A phenylalanine on a helix of the target lay at the heart of the site, with a proline and another phenylalanine nearby on a loop and a strand running along one edge. The target was PRTRC system protein C from Mucilaginibacter, possibly a single domain of it, and the binder was a nanobody (VHH) of 122 residues.

Target sequence: MKVNILKRVFLHKENGQDIRLTDPNEAFTIADVQHFYAGTYPVLTNAKIIGPDIRDDEMQYRFESTMGTKG

Starting nanobody sequence: QVQLQESGGGLVQAGGSLRLSCAASGTIGSIYLMGWYRQAPGKERELVASIDSNGYTYYADSVKGRFTISRDNAKNTVYLQMNSLKPEDTAVYYCAVDDFVIERGGYKNTYWGQGTQVTVSS

In silico complex, binder last:
């Protein structure tokens, strides 16, 4: 009925499999989220942000390495 | 499992300063956020500032340049230095810890303090 606010979910592909990263805080910008997780996944430091893609009632963002960007 | 003890609130004139402290006890994982939220009467609780497990800091736009969050590594304690206080900063300030589990689907556990009142008179 009213505006639905979809949960943000962040995806990072590692070894061919998606890792789902929980939104650290709704007040974080996408860049803040990237920086937060880069502390654990250093490859994300320079990753490209792809999305959002609305899927399964989620707002999905993907962190993708800029090296080897889609062939 | 995580217990939080806040201190440092009170009444201060506009333009003044206060320092909040939050000591955490219990077990916190390797990936976390510690920080403060605030809630003014009739408003929703909002993030003020947080610091992550690598020491990087995050601030609400409304407090940037005026508030500073820091952490004492030895005491598992986080501090919020509030300078240039304004009447609109009046709120109950809550310490919070988000403890993140990244494996398989990921989730976070959030722990809250009981809150400390900050009142800024004009």
């Amino acid at each position: 009925m009213k505006v639905n606010i979809l949960k943000r979910v962040f995806l990072h592909k590692e070894n061919g499999q998606d890792i789902r990263l929980t939104d650290p805080n709704e007040a974080f910008t996408i860049a803040d989220v990237q920086h937060f997780y880069a502390g654990t996944y250093p490859v994300l430091t320079n990753a490209k942000i792809i999305g959002p893609d609305i899927r399964d009632d989620e707002m999905q963002y993907r962190f993708e390495s800029t090296m080897g960007t889609k062939g | 499992q995580v217990q939080l003890q806040e201190s440092g609130g009170g009444l201060v004139q506009a333009g003044g300063s206060l320092r909040l402290s939050c000591a955490a006890s219990g077990t916190i994982g390797s990936i976390y956020l510690m920080g403060w939220y605030r809630q003014a009467p009739g408003k929703e609780r909002e993030l003020v500032a947080s610091i992550d497990s690598n020491g990087y800091t995050y601030y609400a736009d409304s407090v940037k340049g005026r508030f500073t969050i820091s952490r004492d590594n030895a005491k598992n304690t986080v501090y919020l230095q509030m300078n240039s206080l304004k009447p609109e900063d009046t709120a109950v300030y809550y310490c919070a810890v988000d403890d993140f589990v990244i494996e398989r689907g990921g989730y976070k556990n959030t722990y809250w303090g009981q809150g400390t009142q900050v009142t800024v008179s004009s």

All structures and binding changes described here came from computation, and none was measured. Residues were numbered sequentially along each chain, without an antibody numbering scheme. Each mutant was made from, and compared with, the working design, meaning the best design up to that point.

## Mutant 1: position 56

Y to E at position 56 was expected to weaken binding greatly. In CDR2, the binder's Y56 had packed against H35 on the target helix, whereas the mutant could not be placed on the target with confidence. Glutamate might in principle pair with a histidine, but it lacks the flat ring that probably made this contact useful.

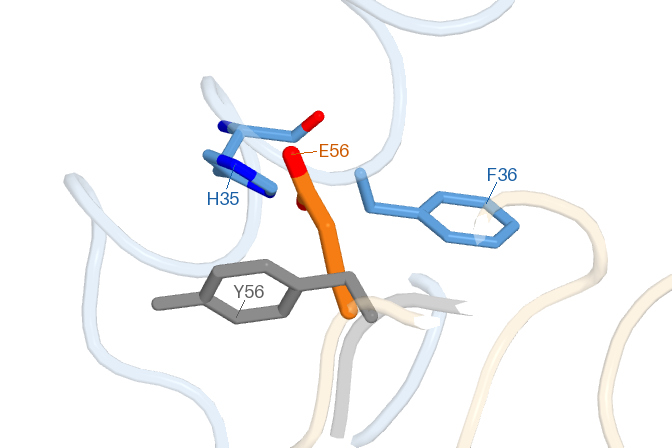
Y to E at position 56, overlaid on the earlier pose near H35 and F36, with the old side chain in gray, the new one in orange and target residues in blue. Dashes in these pictures mark polar contacts in a single prediction; the description keeps to bonds found in a majority of the models.

## Mutant 2: position 33

For L to S at position 33, predicted affinity declined steeply from that of the working design. This CDR1 leucine had rested against the target's P24, F28 and F36, and no reliable complex emerged with serine. A small polar side chain presumably left that nonpolar patch poorly covered.

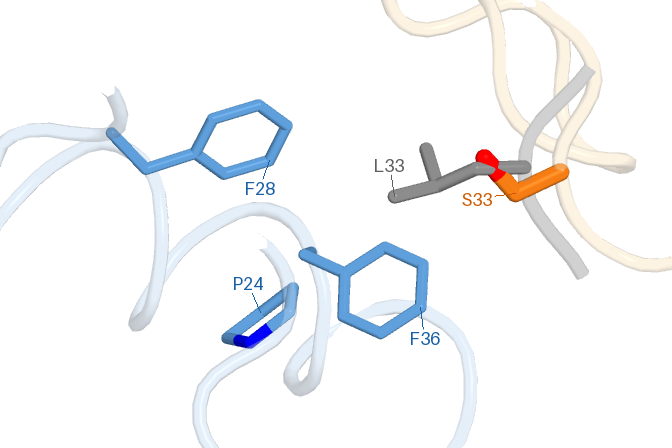
L to S at position 33, overlaid on the earlier pose beside target P24, F28 and F36.

## Mutant 3: position 58

With Y to N at position 58, the modeled interaction lost much of its strength. Y58 of CDR2 had lain against target F28, D32 and F36, but the mutant's binding mode was uncertain. Asparagine can form hydrogen bonds, yet it probably offered too little surface to the phenylalanines.

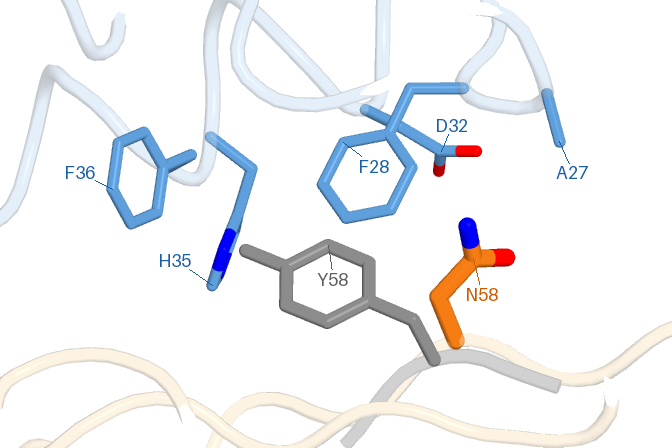
Y to N at position 58, overlaid on the earlier pose near target F28, D32 and F36.

## Mutant 4: position 102

The prediction for I to H at position 102 was a large loss of binding. I102 in CDR3 had only grazed target I19, R20, L21, Y37 and Y41, and the mutant yielded no trustworthy pose. Such light contacts did not readily explain the size of the loss, although a polar ring may have suited these largely hydrophobic surroundings poorly.

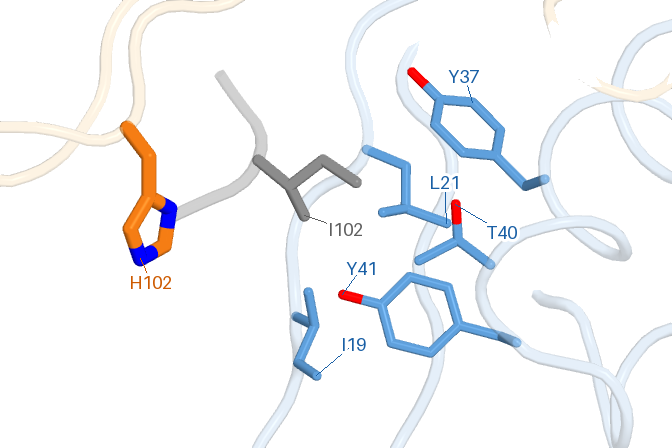
I to H at position 102, overlaid on the earlier pose among target I19, L21, Y37 and Y41.

## Mutant 5: position 100

When F to Q at position 100 was modeled, it appeared to impair binding severely. The CDR3 phenylalanine had packed on target P24 and F36, and with glutamine the complex was no longer confidently predicted. Aromatic rings sit well against proline and against each other, a fit that a flexible amide was unlikely to reproduce.

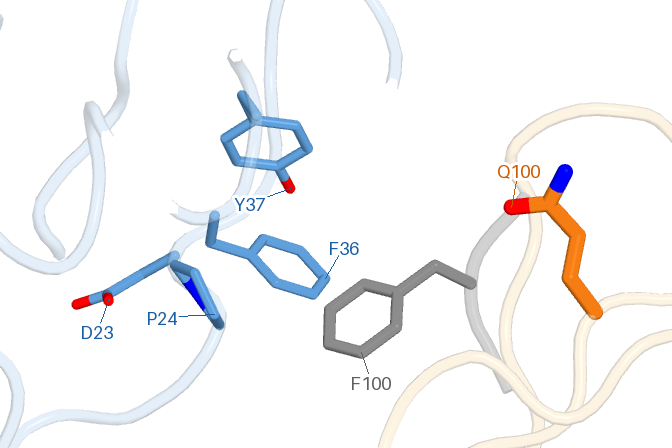
F to Q at position 100, overlaid on the earlier pose beside target P24 and F36.

## Mutant 6: position 106

G to E at position 106 was expected to leave binding far weaker. The backbone of G106 in CDR3 had formed a hydrogen bond with target T22, while the mutant had no dependable placement. Where the loop ran this close to the target, a long, charged side chain may have been hard to accommodate.

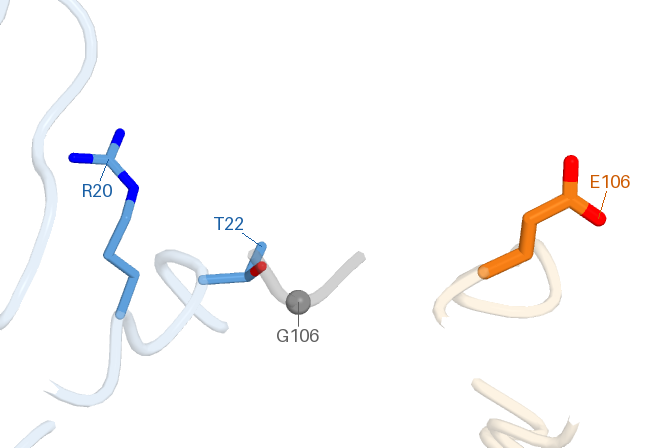
G to E at position 106, overlaid on the earlier pose near target R20 and T22.

## Mutant 7: position 52

D to E at position 52 brought a sharp decline in computed affinity. D52 in CDR2 had packed against target F36, and the glutamate mutant settled into no convincing pose. Because the charge was unchanged, the extra methylene group was the likely cause, perhaps by crowding the phenylalanine or neighboring binder residues.

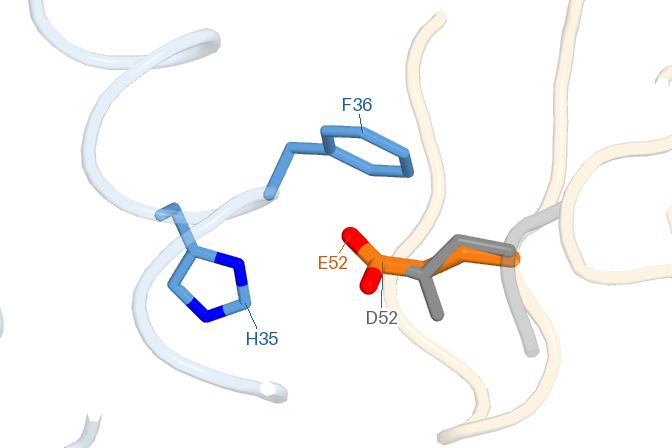
D to E at position 52, overlaid on the earlier pose next to target H35 and F36.

## Mutant 8: position 58

After Y to D at position 58, the predicted interaction was much weaker than that of the working design. No credible arrangement replaced the tyrosine's packing on target F28, D32 and F36. Like asparagine, aspartate removed the ring, and it may also have been repelled by D32.

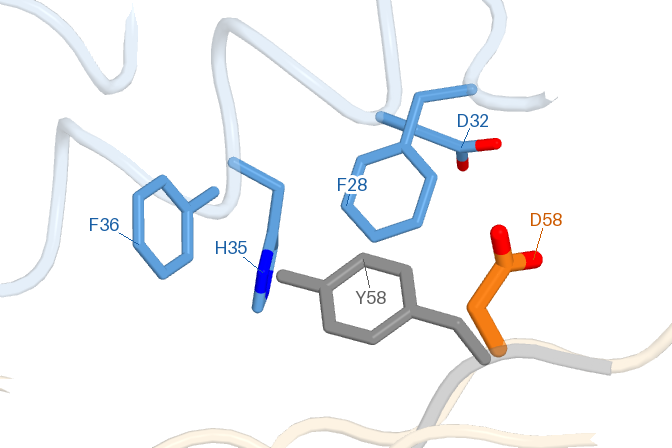
Y to D at position 58, overlaid on the earlier pose near target F28, D32 and F36.

## Mutant 9: position 33

For L to A at position 33, the computed outcome was a heavy loss. The leucine's fit against target P24, F28 and F36 again gave way to an uncertain complex. Since alanine is nonpolar, serine's polarity could not be the whole explanation, and the position seemed to need hydrophobic bulk.

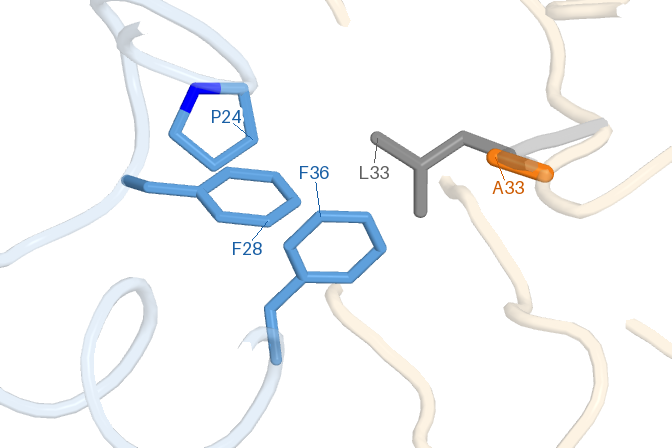
L to A at position 33, overlaid on the earlier pose beside target P24, F28 and F36.

## Mutant 10: position 58

Y to W at position 58 appeared in the model to enhance binding. Tryptophan kept the packing on target F28 and D32, gave up F36, reached A27 and added a hydrogen bond to D32. The binder's framework residue L47 meanwhile shifted from target A27 to N25. An indole combines a broad face with an NH donor, which plausibly suited a spot where a phenylalanine adjoined an aspartate. This mutant became the working design.

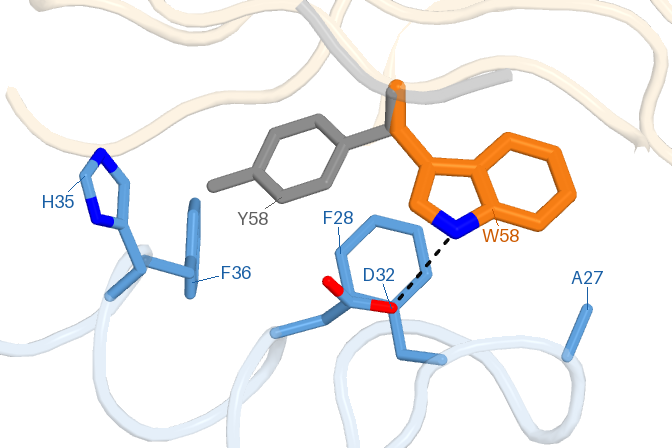
Y to W at position 58, with target A27, F28, D32, H35 and F36.

## Mutant 11: position 31

I to L at position 31 was expected to leave binding about as it was. In CDR1, isoleucine had contacted target F36 and T40, whereas leucine contacted target F36 and Y37. Elsewhere in the binder, the backbones of G106 and Y107 gained hydrogen bonds to target T22, and F100 lost its packing on that residue. The exchanges apparently balanced out, and I31 was retained.

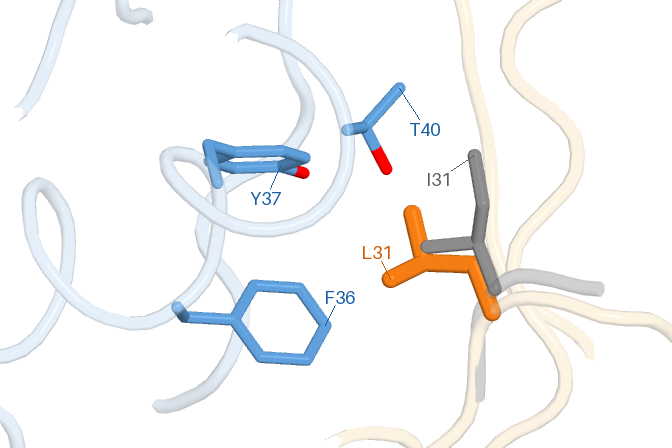
I to L at position 31, with target F36, Y37 and T40.

## Mutant 12: position 54

For N to F at position 54, predicted affinity hardly departed from that of the working design. The CDR2 asparagine had just brushed target G39, while phenylalanine packed on G39 and T40. These small residues may have offered too shallow a surface to reward a large ring. The mutation was not carried forward.

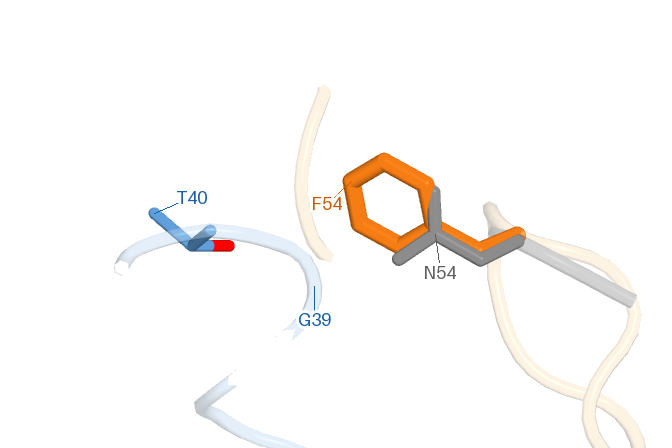
N to F at position 54, with target G39 and T40.

## Mutant 13: position 105

With G to W at position 105, the modeled interaction gained strength. The CDR3 glycine had scarcely reached R20 on the target strand, but tryptophan packed against it, as aromatic rings often do with arginine. The binder's R104 and G106 also gained backbone-to-backbone hydrogen bonds with R20, and I102 packed on target Y37. The benefit may therefore have come from both the ring and a loop better seated along the strand. The mutation joined W58 in the working design.

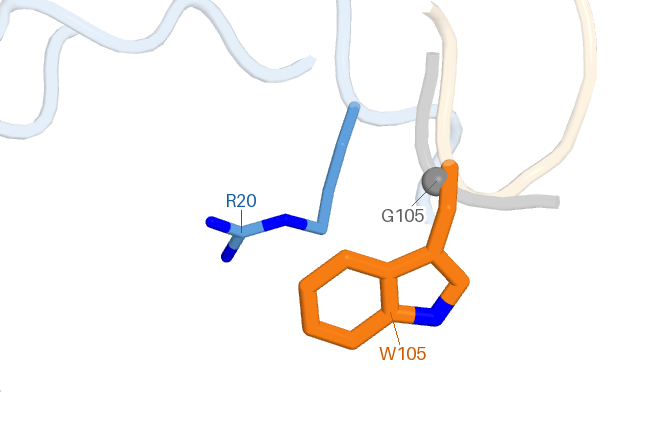
G to W at position 105, with target R20.

## Mutant 14: position 104

The prediction for R to K at position 104 was essentially no change in binding. Lysine preserved this CDR3 residue's backbone hydrogen bond with target R20 but lost the arginine's packing and hydrogen bonding with Q17. The Q17 contacts thus seemed to contribute little. R104 stayed in the working design.

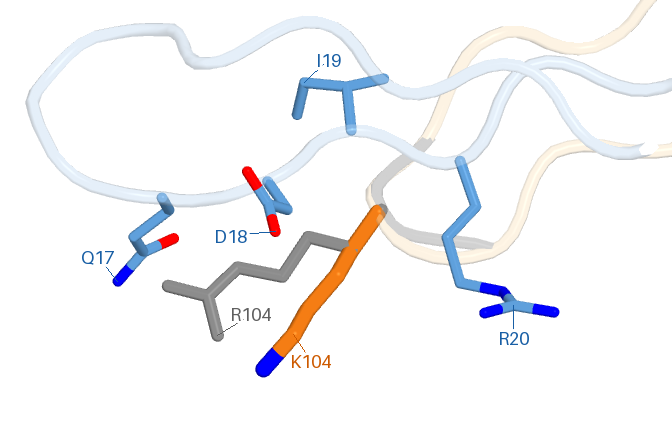
R to K at position 104, with target Q17, D18, I19 and R20.

## Mutant 15: position 56

Modeling Y to V at position 56 indicated strongly impaired binding. The tyrosine had packed on target H35, and with valine the nanobody's placement became unreliable. As both a charged and a small hydrophobic replacement had fared poorly, the reach and flat face of the ring were probably what mattered.

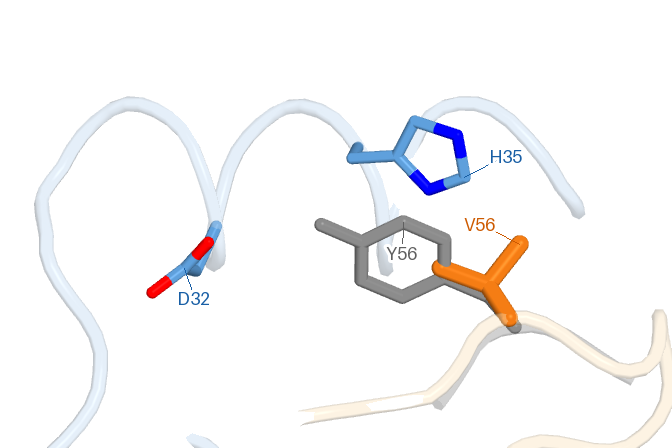
Y to V at position 56, overlaid on the earlier pose near target D32 and H35.

## Mutant 16: position 106

G to S at position 106 was expected to improve binding. Serine kept the glycine's backbone-to-backbone hydrogen bond with target R20, added another hydrogen bond to the R20 backbone and packed on L21, although the binder's I102 lost its packing on target Y37. A small hydroxyl side chain apparently fitted where glutamate had not, though glutamate had been tried before W58 and W105 were present. S106 was carried into the working design.

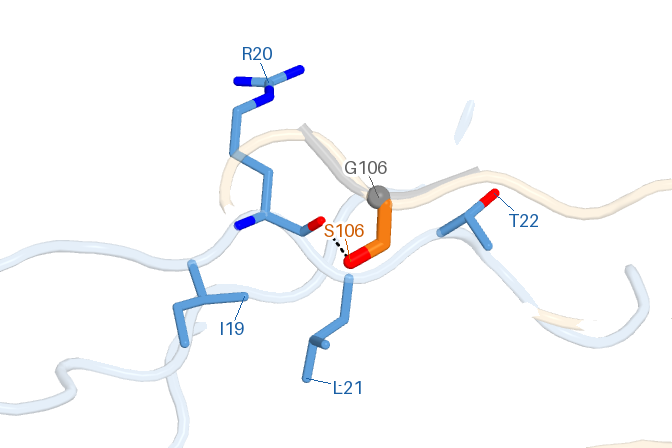
G to S at position 106, with target I19, R20, L21 and T22.

## Mutant 17: position 100

F to L at position 100 produced a large decline in predicted affinity. Leucine nevertheless kept the packing on target T22, P24 and F36 and added target Y37, while the binder's N54 came to rest on G39. The contacts alone did not account for the result. Taken with the glutamine mutant, it suggested that the aromatic ring provided a fit that hydrophobicity alone could not. F100 was retained.

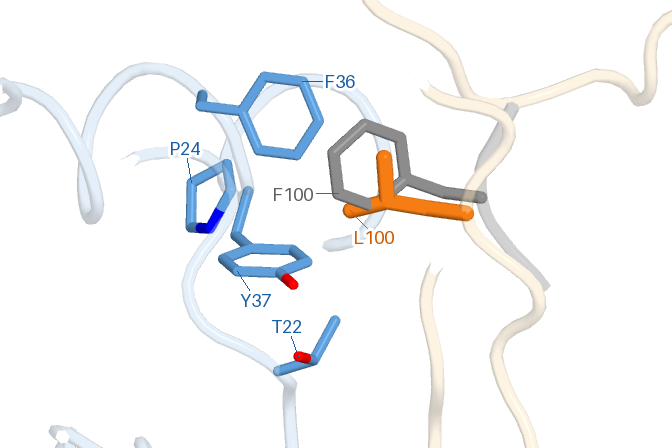
F to L at position 100, with target T22, P24, F36 and Y37.

## The final design and the target's preferences

The best design combined Y to W at position 58, G to W at position 105 and G to S at position 106. Its interface was modeled with confidence, and it was predicted to bind far better than the starting nanobody.

Final nanobody sequence: QVQLQESGGGLVQAGGSLRLSCAASGTIGSIYLMGWYRQAPGKERELVASIDSNGYTWYADSVKGRFTISRDNAKNTVYLQMNSLKPEDTAVYYCAVDDFVIERWSYKNTYWGQGTQVTVSS

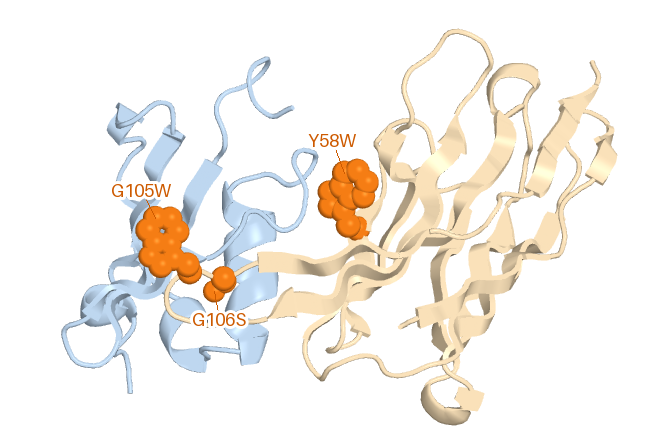
The whole final complex, with the target in pale blue, the binder in pale orange and the side chains that differ from the start as orange spheres.

The predictions favored close coverage of the target's P24, F28 and F36, with a bulky hydrophobic residue at binder position 33 and an aromatic ring at 100. Along the target helix, they favored tyrosine at 56 against H35, the short aspartate at 52 against F36, and tryptophan at 58, which both packed on F28 and hydrogen-bonded to D32. Along the strand, they favored backbone pairing with R20, a large aromatic residue at 105, a small serine at 106 and isoleucine over histidine at 102. Hydrogen bonds from the binder's Y37 to target N25 and from K108 to the P24 backbone appeared in both the starting and final designs but were not tested.

Binder positions 31, 54 and 104 tolerated the mutations tried without a predicted gain, so additional contacts were not enough in themselves. The changes to avoid, according to the predictions, were shrinking L33, removing the ring at 56, 58 or 100, putting histidine at 102, and placing glutamate at 52 or 106.